Designing a minibinder against a four helix bundle protein

The target is a four helix bundle protein from Rubinisphaera.

Target sequence: MRVIRLVSAMSDDMVSHVIKKQLLRSGTSVAANFREASRARSDAEFISKLGIVEQELDETLLWFELIVESKLIPHDRISELMKEADELLSIVVSAVIATKKRMK

Starting binder: MRRRRDDIDVDAFLRRVARLIAEALEDEIVALVQGGGPLPPEDERRIREEVLEVVERRIAAGPYDDAAIDEYLAELDAIAEKYAR

Modelled complex:
Amino acid sequence: MRVIRLVSAMSDDMVSHVIKKQLLRSGTSVAANFREASRARSDAEFISKLGIVEQELDETLLWFELIVESKLIPHDRISELMKEADELLSIVVSAVIATKKRMK
Amino acid sequence: MRRRRDDIDVDAFLRRVARLIAEALEDEIVALVQGGGPLPPEDERRIREEVLEVVERRIAAGPYDDAAIDEYLAELDAIAEKYAR
Repeated sequence: MRVIRLVSAMSDDMVSHVIKKQLLRSGTSVAANFREASRARSDAEFISKLGIVEQELDETLLWFELIVESKLIPHDRISELMKEADELLSIVVSAVIATKKRMK
Repeated sequence: MRRRRDDIDVDAFLRRVARLIAEALEDEIVALVQGGGPLPPEDERRIREEVLEVVERRIAAGPYDDAAIDEYLAELDAIAEKYAR
């Protein structure tokens, strides 16, 4: 809600800048934490790093929803990106669940 | 050895993340450039290839701090300028 109202008050150049920067930030954070998870020395560290990846993918999905609301990119194109993000999120969630089952 | 890396293809996952982020950025940059006039399909394809290369490289290597992110934005803006007008 508040993010949508803020974007509505901004110029198109400002909206584009915010979106590009946030997508890069979330994407690089996903990568950094996924790589750290792959090198984790404990199941607890693995789960912690993948938790951050989950949060950043959820944030990426939020930015895609904002792009739809702003009508900067065609809706069907963004829907494809949202589906891919959901698939990536499912992979991460499945890995966390499987790891938690092993920790018993 | 066969822990998390063997069970999860890290390179494949990171490539999918890079492509996800790059495709959103490609769409935005193509839209910016097309504001100055229609793009030939070959130039659009080249923009998309160049954006993907930057994003994939940066996702693979970093760094990831705010100054680095601003540098990555500048790299993407340079691509847009290359095909403007």

Every structure and outcome here is a computed prediction, and nothing has been measured.

1. Q: Binder Leu25 lies against target Lys20, Leu23 and Leu24, and binder Ala60 makes a backbone hydrogen bond to target Arg35. Might the L25I, A60F mutant be expected to bind more poorly? A: No; predicted binding is similar, and the starting design remains the incumbent. Ile25 misses target Leu23, apparently at little cost. Phe60 keeps the hydrogen bond, which needs no particular side chain.

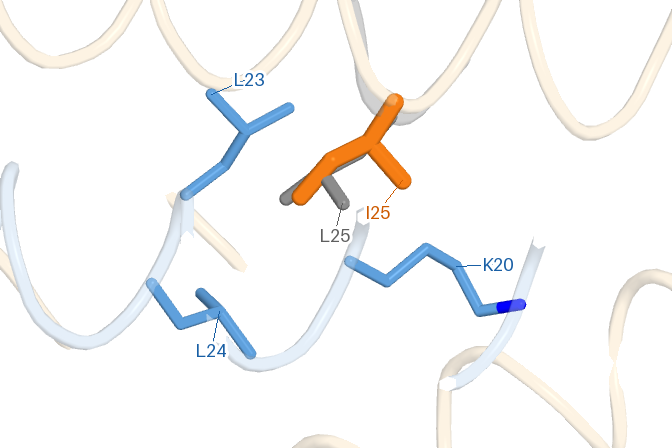
L25I beside target Lys20, Leu23 and Leu24, with the old side chain gray, the new one orange and target residues blue. The close-ups each come from a single predicted structure, whose polar contacts are dashed; the discussion ignores those that don't recur across predictions.

2. Q: Binder Arg3 has no steady partner, while binder Phe13 nestles among target Phe34, Leu88, Ile91 and Val92. Is the R3T, F13M mutant a predicted gain or loss? A: Seemingly a loss, so it is dropped. Thr3 is also unengaged, and Met13 loses target Val92. A flexible chain probably fills this hydrophobic patch less well than a broad ring.

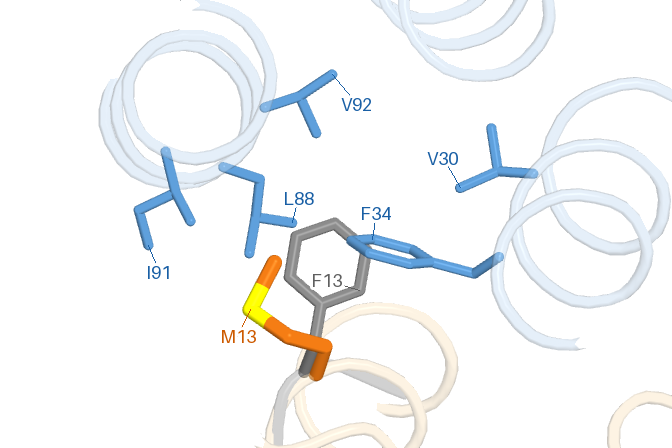
F13M among target Phe34, Leu88, Ile91 and Val92.

3. Q: Binder Arg2 makes no lasting contact, and binder Asp27 touches target Ile73 and forms a salt bridge with target Arg77. Is modelled binding worse or better with R2Y and D27E? A: Better, and this mutant becomes the incumbent. Tyr2 lies along target Ala40 through Asp43, hydrogen bonding to the latter. Glu27 keeps the bridge but leaves Ile73. The new loop contacts may explain the gain, though neither replacement is tested alone.

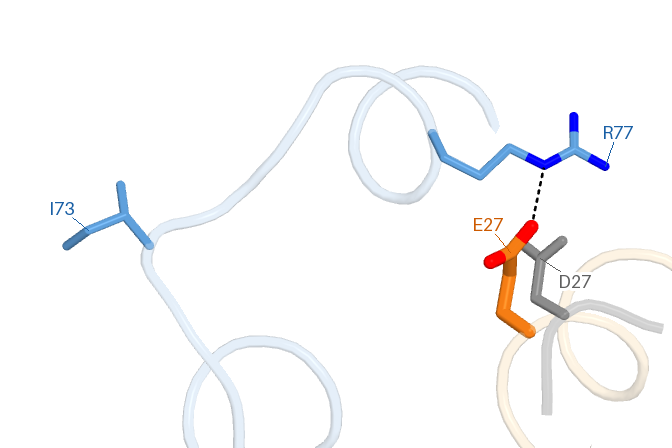
D27E beside target Ile73 and Arg77.

4. Q: In binder helix 1, Ala24, Glu27 and Ile29 meet target Phe64, Arg77 and Lys20, respectively. Are A24F, E27W and I29W predicted to strengthen binding? A: No, they are expected to weaken it greatly, and the incumbent stays. Phe24 reaches target Lys20, Leu23, Ile67 and Ile73 as well as Phe64. Trp27 touches target Ile73, Pro74 and Arg77 without a salt bridge, and Trp29 only grazes Lys20. Three bulky rings may crowd the helix, whose Ile21 and Leu25 lose target Leu23.

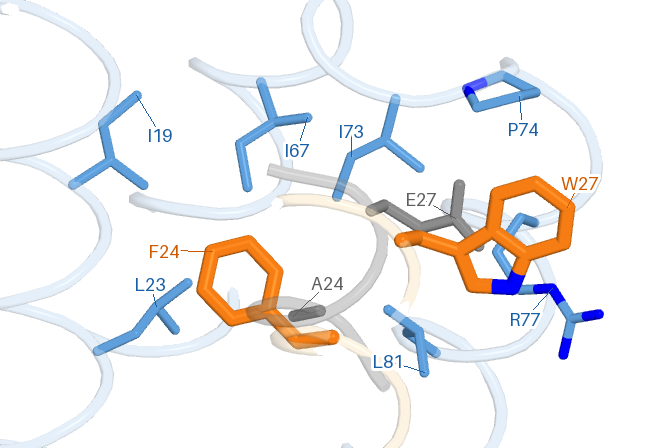
A24F and E27W near target Leu23, Ile67, Ile73, Pro74 and Arg77.

5. Q: Arg5 and Asp7, in the incumbent's opening loop, have no stable target contacts. Does the R5L, D7P mutant represent an improvement in predicted binding? A: No; it is neither better nor worse, and is not kept. Leu5 finds target Phe34, Ser38 and Phe46, while Pro7 stays free. Binder Ile8 loses target Phe34, so one hydrophobic contact may simply replace another.

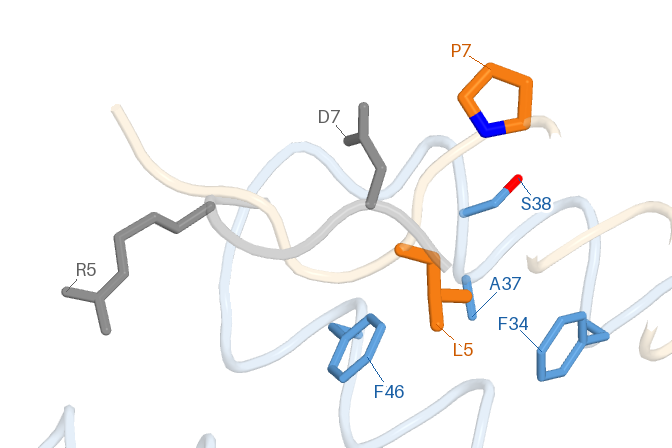
R5L and D7P near target Phe34, Ser38 and Phe46, with the old binder laid onto the new pose.

6. Q: Binder Tyr2 lies along target Ala40 through Asp43, and binder Val17 and Ala24 touch target Val30 and Phe64, respectively. If I introduce Y2D, V17E and A24F, does predicted binding go down? A: Yes, it drops sharply, and the mutant is discarded. Asp2 loses its hold, Glu17 sets a charge against nonpolar Val30, and Phe24 pushes among target Ile19, Leu23, Phe64, Ile67, Ile73 and Ile78. Each could hurt, and A24F now features in two large losses.

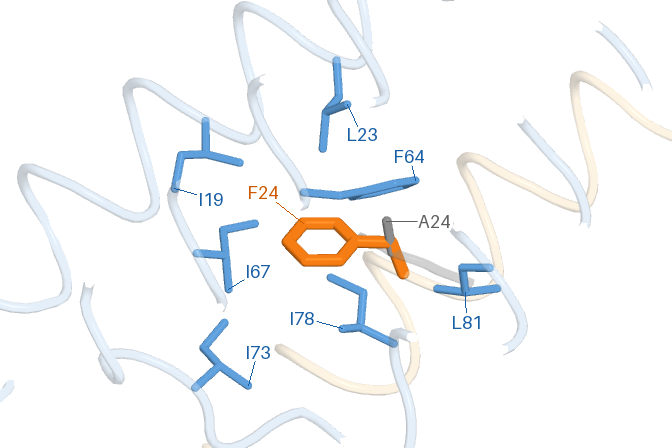
A24F among target Ile19, Leu23, Phe64, Ile67, Ile73 and Ile78.

7. Q: Binder Glu28 rests on target Ile19, binder Pro63 has no steady partner, and binder Tyr72 brushes target Leu24. Might the E28L, P63S, Y72F mutant be expected to bind more poorly? A: No; it is predicted to bind better, and all three replacements carry forward. Leu28 meets target Lys20, Ile67, Leu72 and Ile73, Phe72 settles onto Leu24, and Ser63 skims target Thr28. Shedding a charge and a hydroxyl plausibly suits these largely nonpolar surfaces.

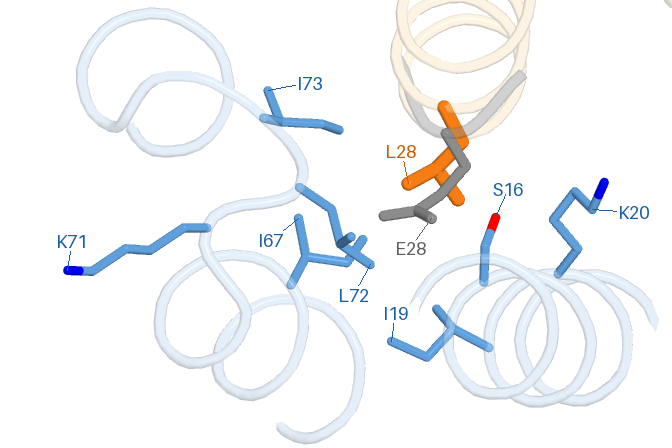
E28L near target Ile19, Lys20, Ile67, Leu72 and Ile73.

8. Q: Binder Ala24 touches target Phe64, and binder Leu25 now reaches only target Lys20 and Leu24. Is the A24T, L25M mutant a predicted gain or loss? A: Seemingly a gain, making it the incumbent. Thr24 stays on Phe64, while Met25 keeps both partners and recovers target Leu23. Methionine's longer, unbranched chain may supply the reach, though threonine could also contribute.

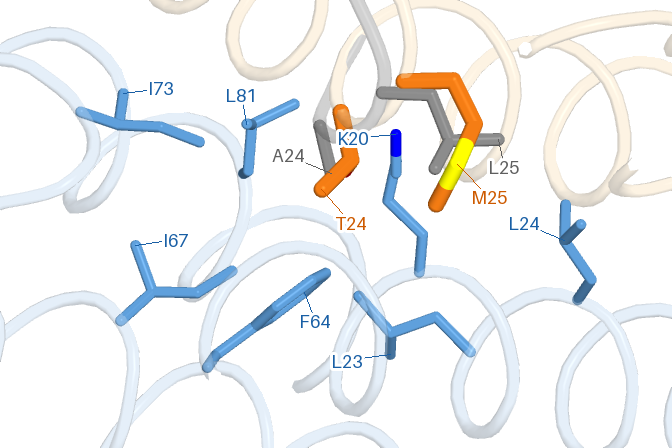
A24T and L25M near target Lys20, Leu23, Leu24 and Phe64.

9. Q: Binder Phe13 contacts target Phe34, Leu88, Ile91 and Val92, and Leu73 in binder helix 3 contacts target His17, Lys20, Lys21 and Leu24. Is computed binding worse or better with F13A and L73I? A: Worse, so neither is kept. The binder's Ile73 retains those partners, but Ala13 holds only Phe34. The gap left by the ring is the likelier cause, echoing the F13M mutant.

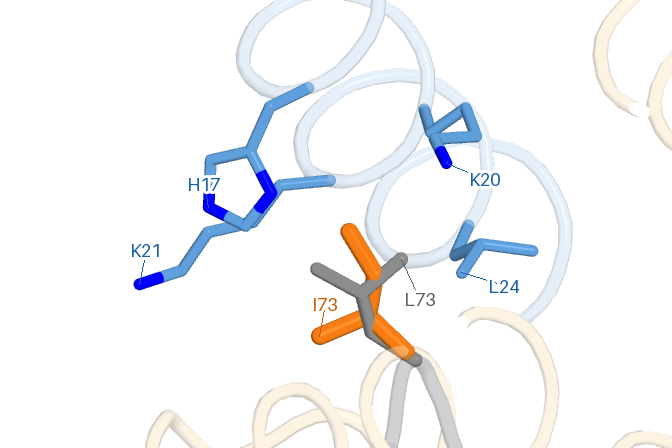
L73I beside target His17, Lys20, Lys21 and Leu24.

10. Q: Binder Val17 sits on target Val30, and binder Met25 spans target Lys20, Leu23 and Leu24. Are V17L and M25L predicted to strengthen binding? A: No, weaker binding is expected, and the incumbent stands. Leu17 adds target Ala31 and Leu88, but binder Leu14 loses target Phe34, and Leu25 falls short of Leu23. Crowding at 17, shorter reach at 25, or both may be responsible.

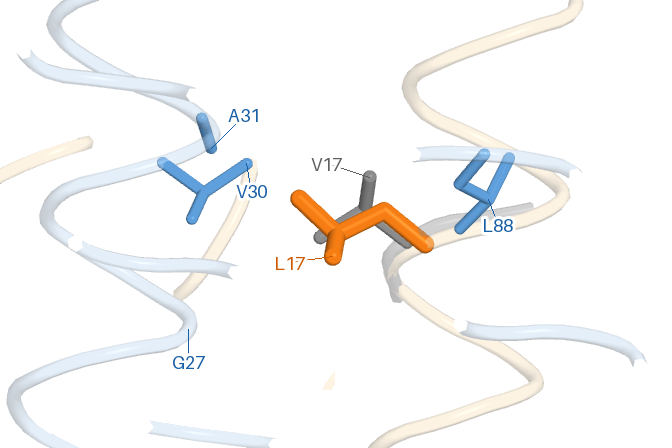
V17L among target Gly27, Val30, Ala31 and Leu88.

11. Q: Binder Arg4 forms a salt bridge with target Asp43 and a hydrogen bond with target Thr99, touching target Phe46 near the target's like-charged Arg102. Binder Arg5 and Glu23 only graze target Arg102 and Leu81, respectively. Does the R4E, R5M, E23R mutant improve predicted binding? A: No; it is about level and is set aside. Glu4 pairs with Arg102 instead of Asp43, perhaps an even trade. Met5 gains target Phe34, Ser38 and Phe46, and Arg23 leans on Leu81, without evident benefit.

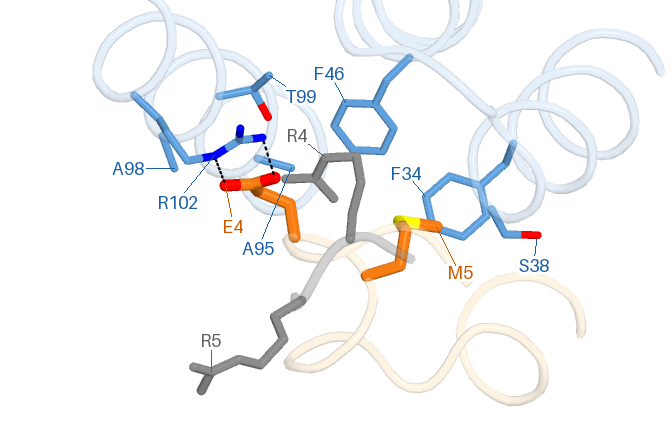
R4E and R5M near target Phe34, Phe46, Thr99 and Arg102, with the old binder laid onto the new pose.

12. Q: Binder Arg4 engages target Asp43, Phe46 and Thr99, and Ile69 in binder helix 3 rests on target Leu24 and Arg25. If I introduce R4H and I69Y, does modelled binding go down? A: Yes, steeply, and the incumbent remains. His4 keeps only Phe46. Tyr69 trades Leu24 for target Thr28, and binder Tyr64 loses target Ser29 and its hydrogen bond to target Asn33. The larger ring may disturb this region, compounding the lost polar contacts at position 4.

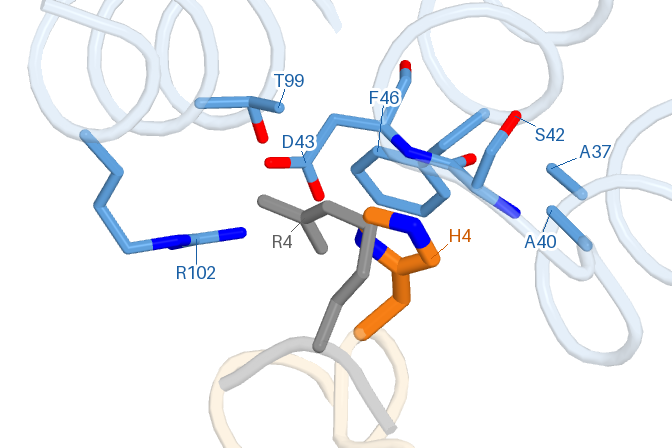
R4H near target Asp43, Phe46, Thr99 and Arg102.

13. Q: Binder Glu27 now touches target Ile73 while bridging to target Arg77, and binder Phe72 covers target Leu24. Might the E27Y, F72L mutant be expected to bind more poorly? A: Yes, poorer binding is expected, so it is dropped. Tyr27 offers Arg77 a hydrogen bond in place of the salt bridge, and the binder's smaller Leu72 still meets Leu24. Losing the charge pair is a plausible cause, though thinner packing may matter too.

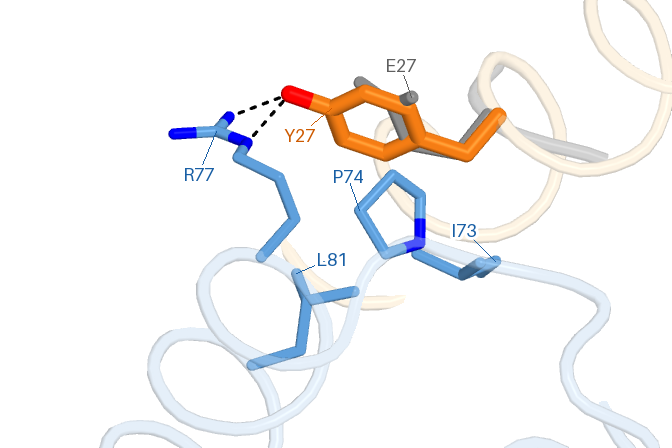
E27Y beside target Ile73, Pro74, Arg77 and Leu81.

14. Q: Binder Met25 spans target Lys20, Leu23 and Leu24, binder Glu27 pairs with target Arg77, and binder Leu28 meets target Lys20, Leu72 and Ile73. Is the M25L, E27D, L28E mutant a predicted gain or loss? A: Seemingly a loss, and the incumbent holds. Leu25 loses Leu23, Asp27 keeps its bridge, and Glu28 gives up target Leu72 and Ile73 while pairing with Lys20. The added salt bridge apparently cannot repay the lost hydrophobic contact.

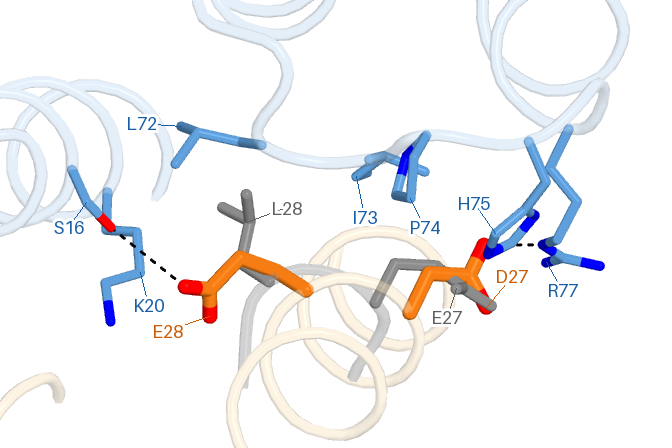
L28E and E27D near target Lys20, Leu72, Ile73 and Arg77.

15. Q: Binder Arg4 engages target Asp43, Phe46 and Thr99, binder Met25 covers target Lys20, Leu23 and Leu24, and binder Asp70 bridges to target Lys21. Are R4G, M25K and D70W predicted to strengthen binding? A: No, much weaker binding is expected, and none is kept. Gly4 merely brushes target Arg102, and Trp70 lies on Lys21 without the bridge. Lys25 loses both leucines and brings positive charge beside Lys20, probably adding repulsion to lost packing.

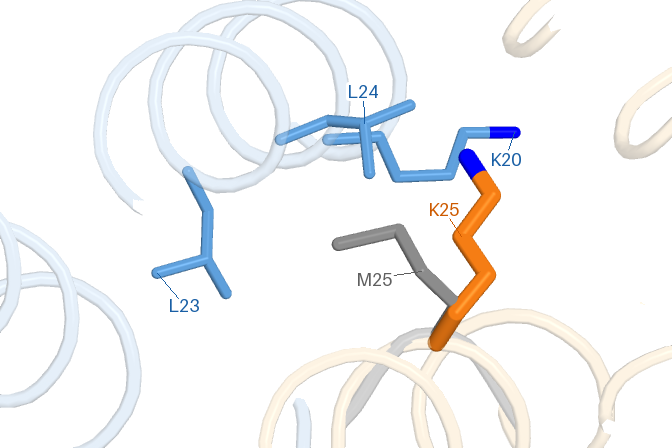
M25K beside target Lys20, Leu23 and Leu24.

16. Q: Binder Arg4 and Asp70 form salt bridges with target Asp43 and Lys21, respectively. Is predicted binding worse or better with R4I and D70W? A: Neither; it is about unchanged, and the incumbent stays. Ile4 touches target Ser38 and Trp70 rests on Lys21, which now pairs with binder Asp66. Both original bridges seem replaceable, pointing to M25K in the previous loss, although glycine at 4 may also have hurt.

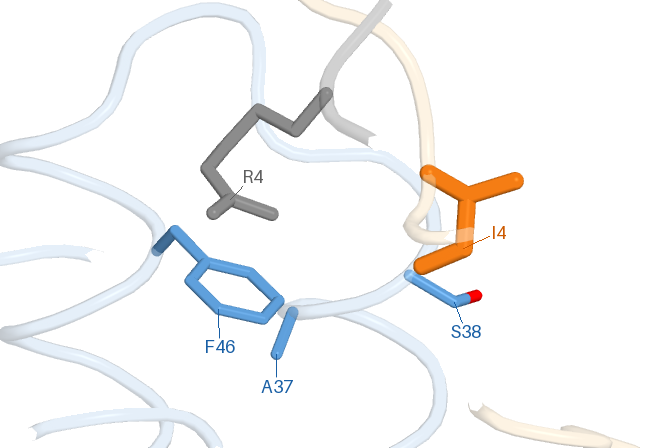
R4I near target Ala37, Ser38 and Phe46, with the old binder laid onto the new pose.

17. Q: Binder Ile8 touches target Phe34 and Ile91, binder Arg16 bridges to target Glu84 and Glu87, and binder Leu73 contacts target His17, Lys20, Lys21 and Leu24. Does the I8N, R16Y, L73E mutant improve computed binding? A: No, it is a large regression and is discarded. Asn8 disengages, Tyr16 replaces the bridges with hydrogen bonds, and Glu73 hydrogen bonds to His17 but loses Lys21 and Leu24. Lost packing and lost charge pairing probably both contribute.

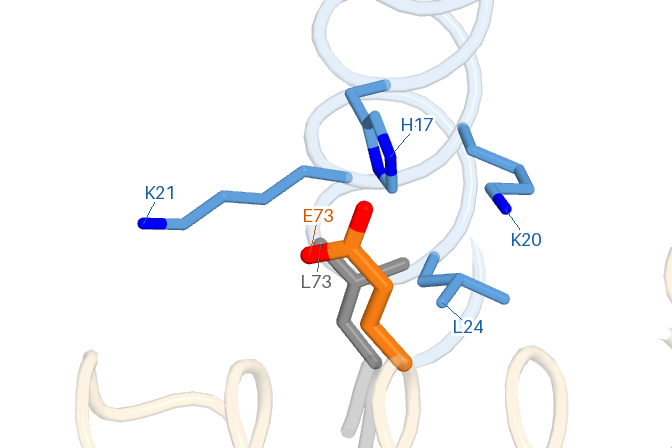
L73E beside target His17, Lys20, Lys21 and Leu24.

The best design is mutant 8, carrying R2Y, A24T, L25M, D27E, E28L, P63S and Y72F. It is predicted to bind far better than the start, with a confidently modelled interface, although Tyr2 no longer makes steady contact there.

Final binder: MYRRRDDIDVDAFLRRVARLIAETMEELIVALVQGGGPLPPEDERRIREEVLEVVERRIAAGSYDDAAIDEFLAELDAIAEKYAR

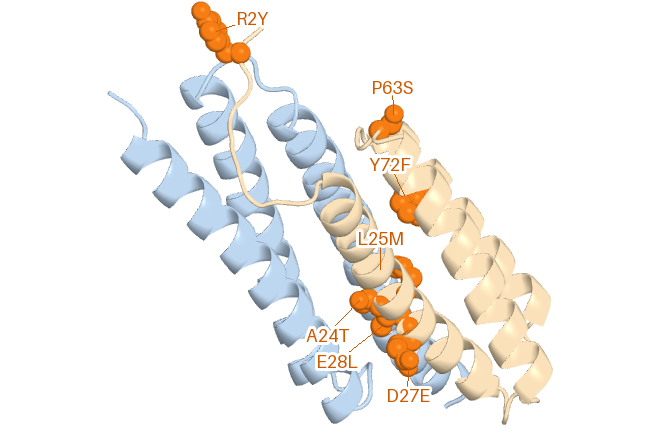
The final complex, with the target pale blue, the binder pale orange and side chains that differ from the start as orange spheres.

Against this target, the predictions favor a hydrophobic face on binder helix 1: an aromatic ring at 13 for target Phe34, Leu88, Ile91 and Val92, compact residues at 17 and 24, methionine at 25 to reach target Leu23, and leucine at 28 for target Leu72 and Ile73. In binder helix 3, they favor nonpolar Ile69, Phe72 and Leu73 around target Leu24. Opposite charges complete the fit, with binder Arg16 facing target Glu84 and Glu87 and an acid at binder 27 facing target Arg77.

The predictions tolerate some changes at binder 4, 5 and 70, but disfavor mutants with large rings at 24, 27 or 69, no ring at 13, or charges at 17, 25, 28 or 73. Because the replacements come in groups, each of these preferences remains an inference.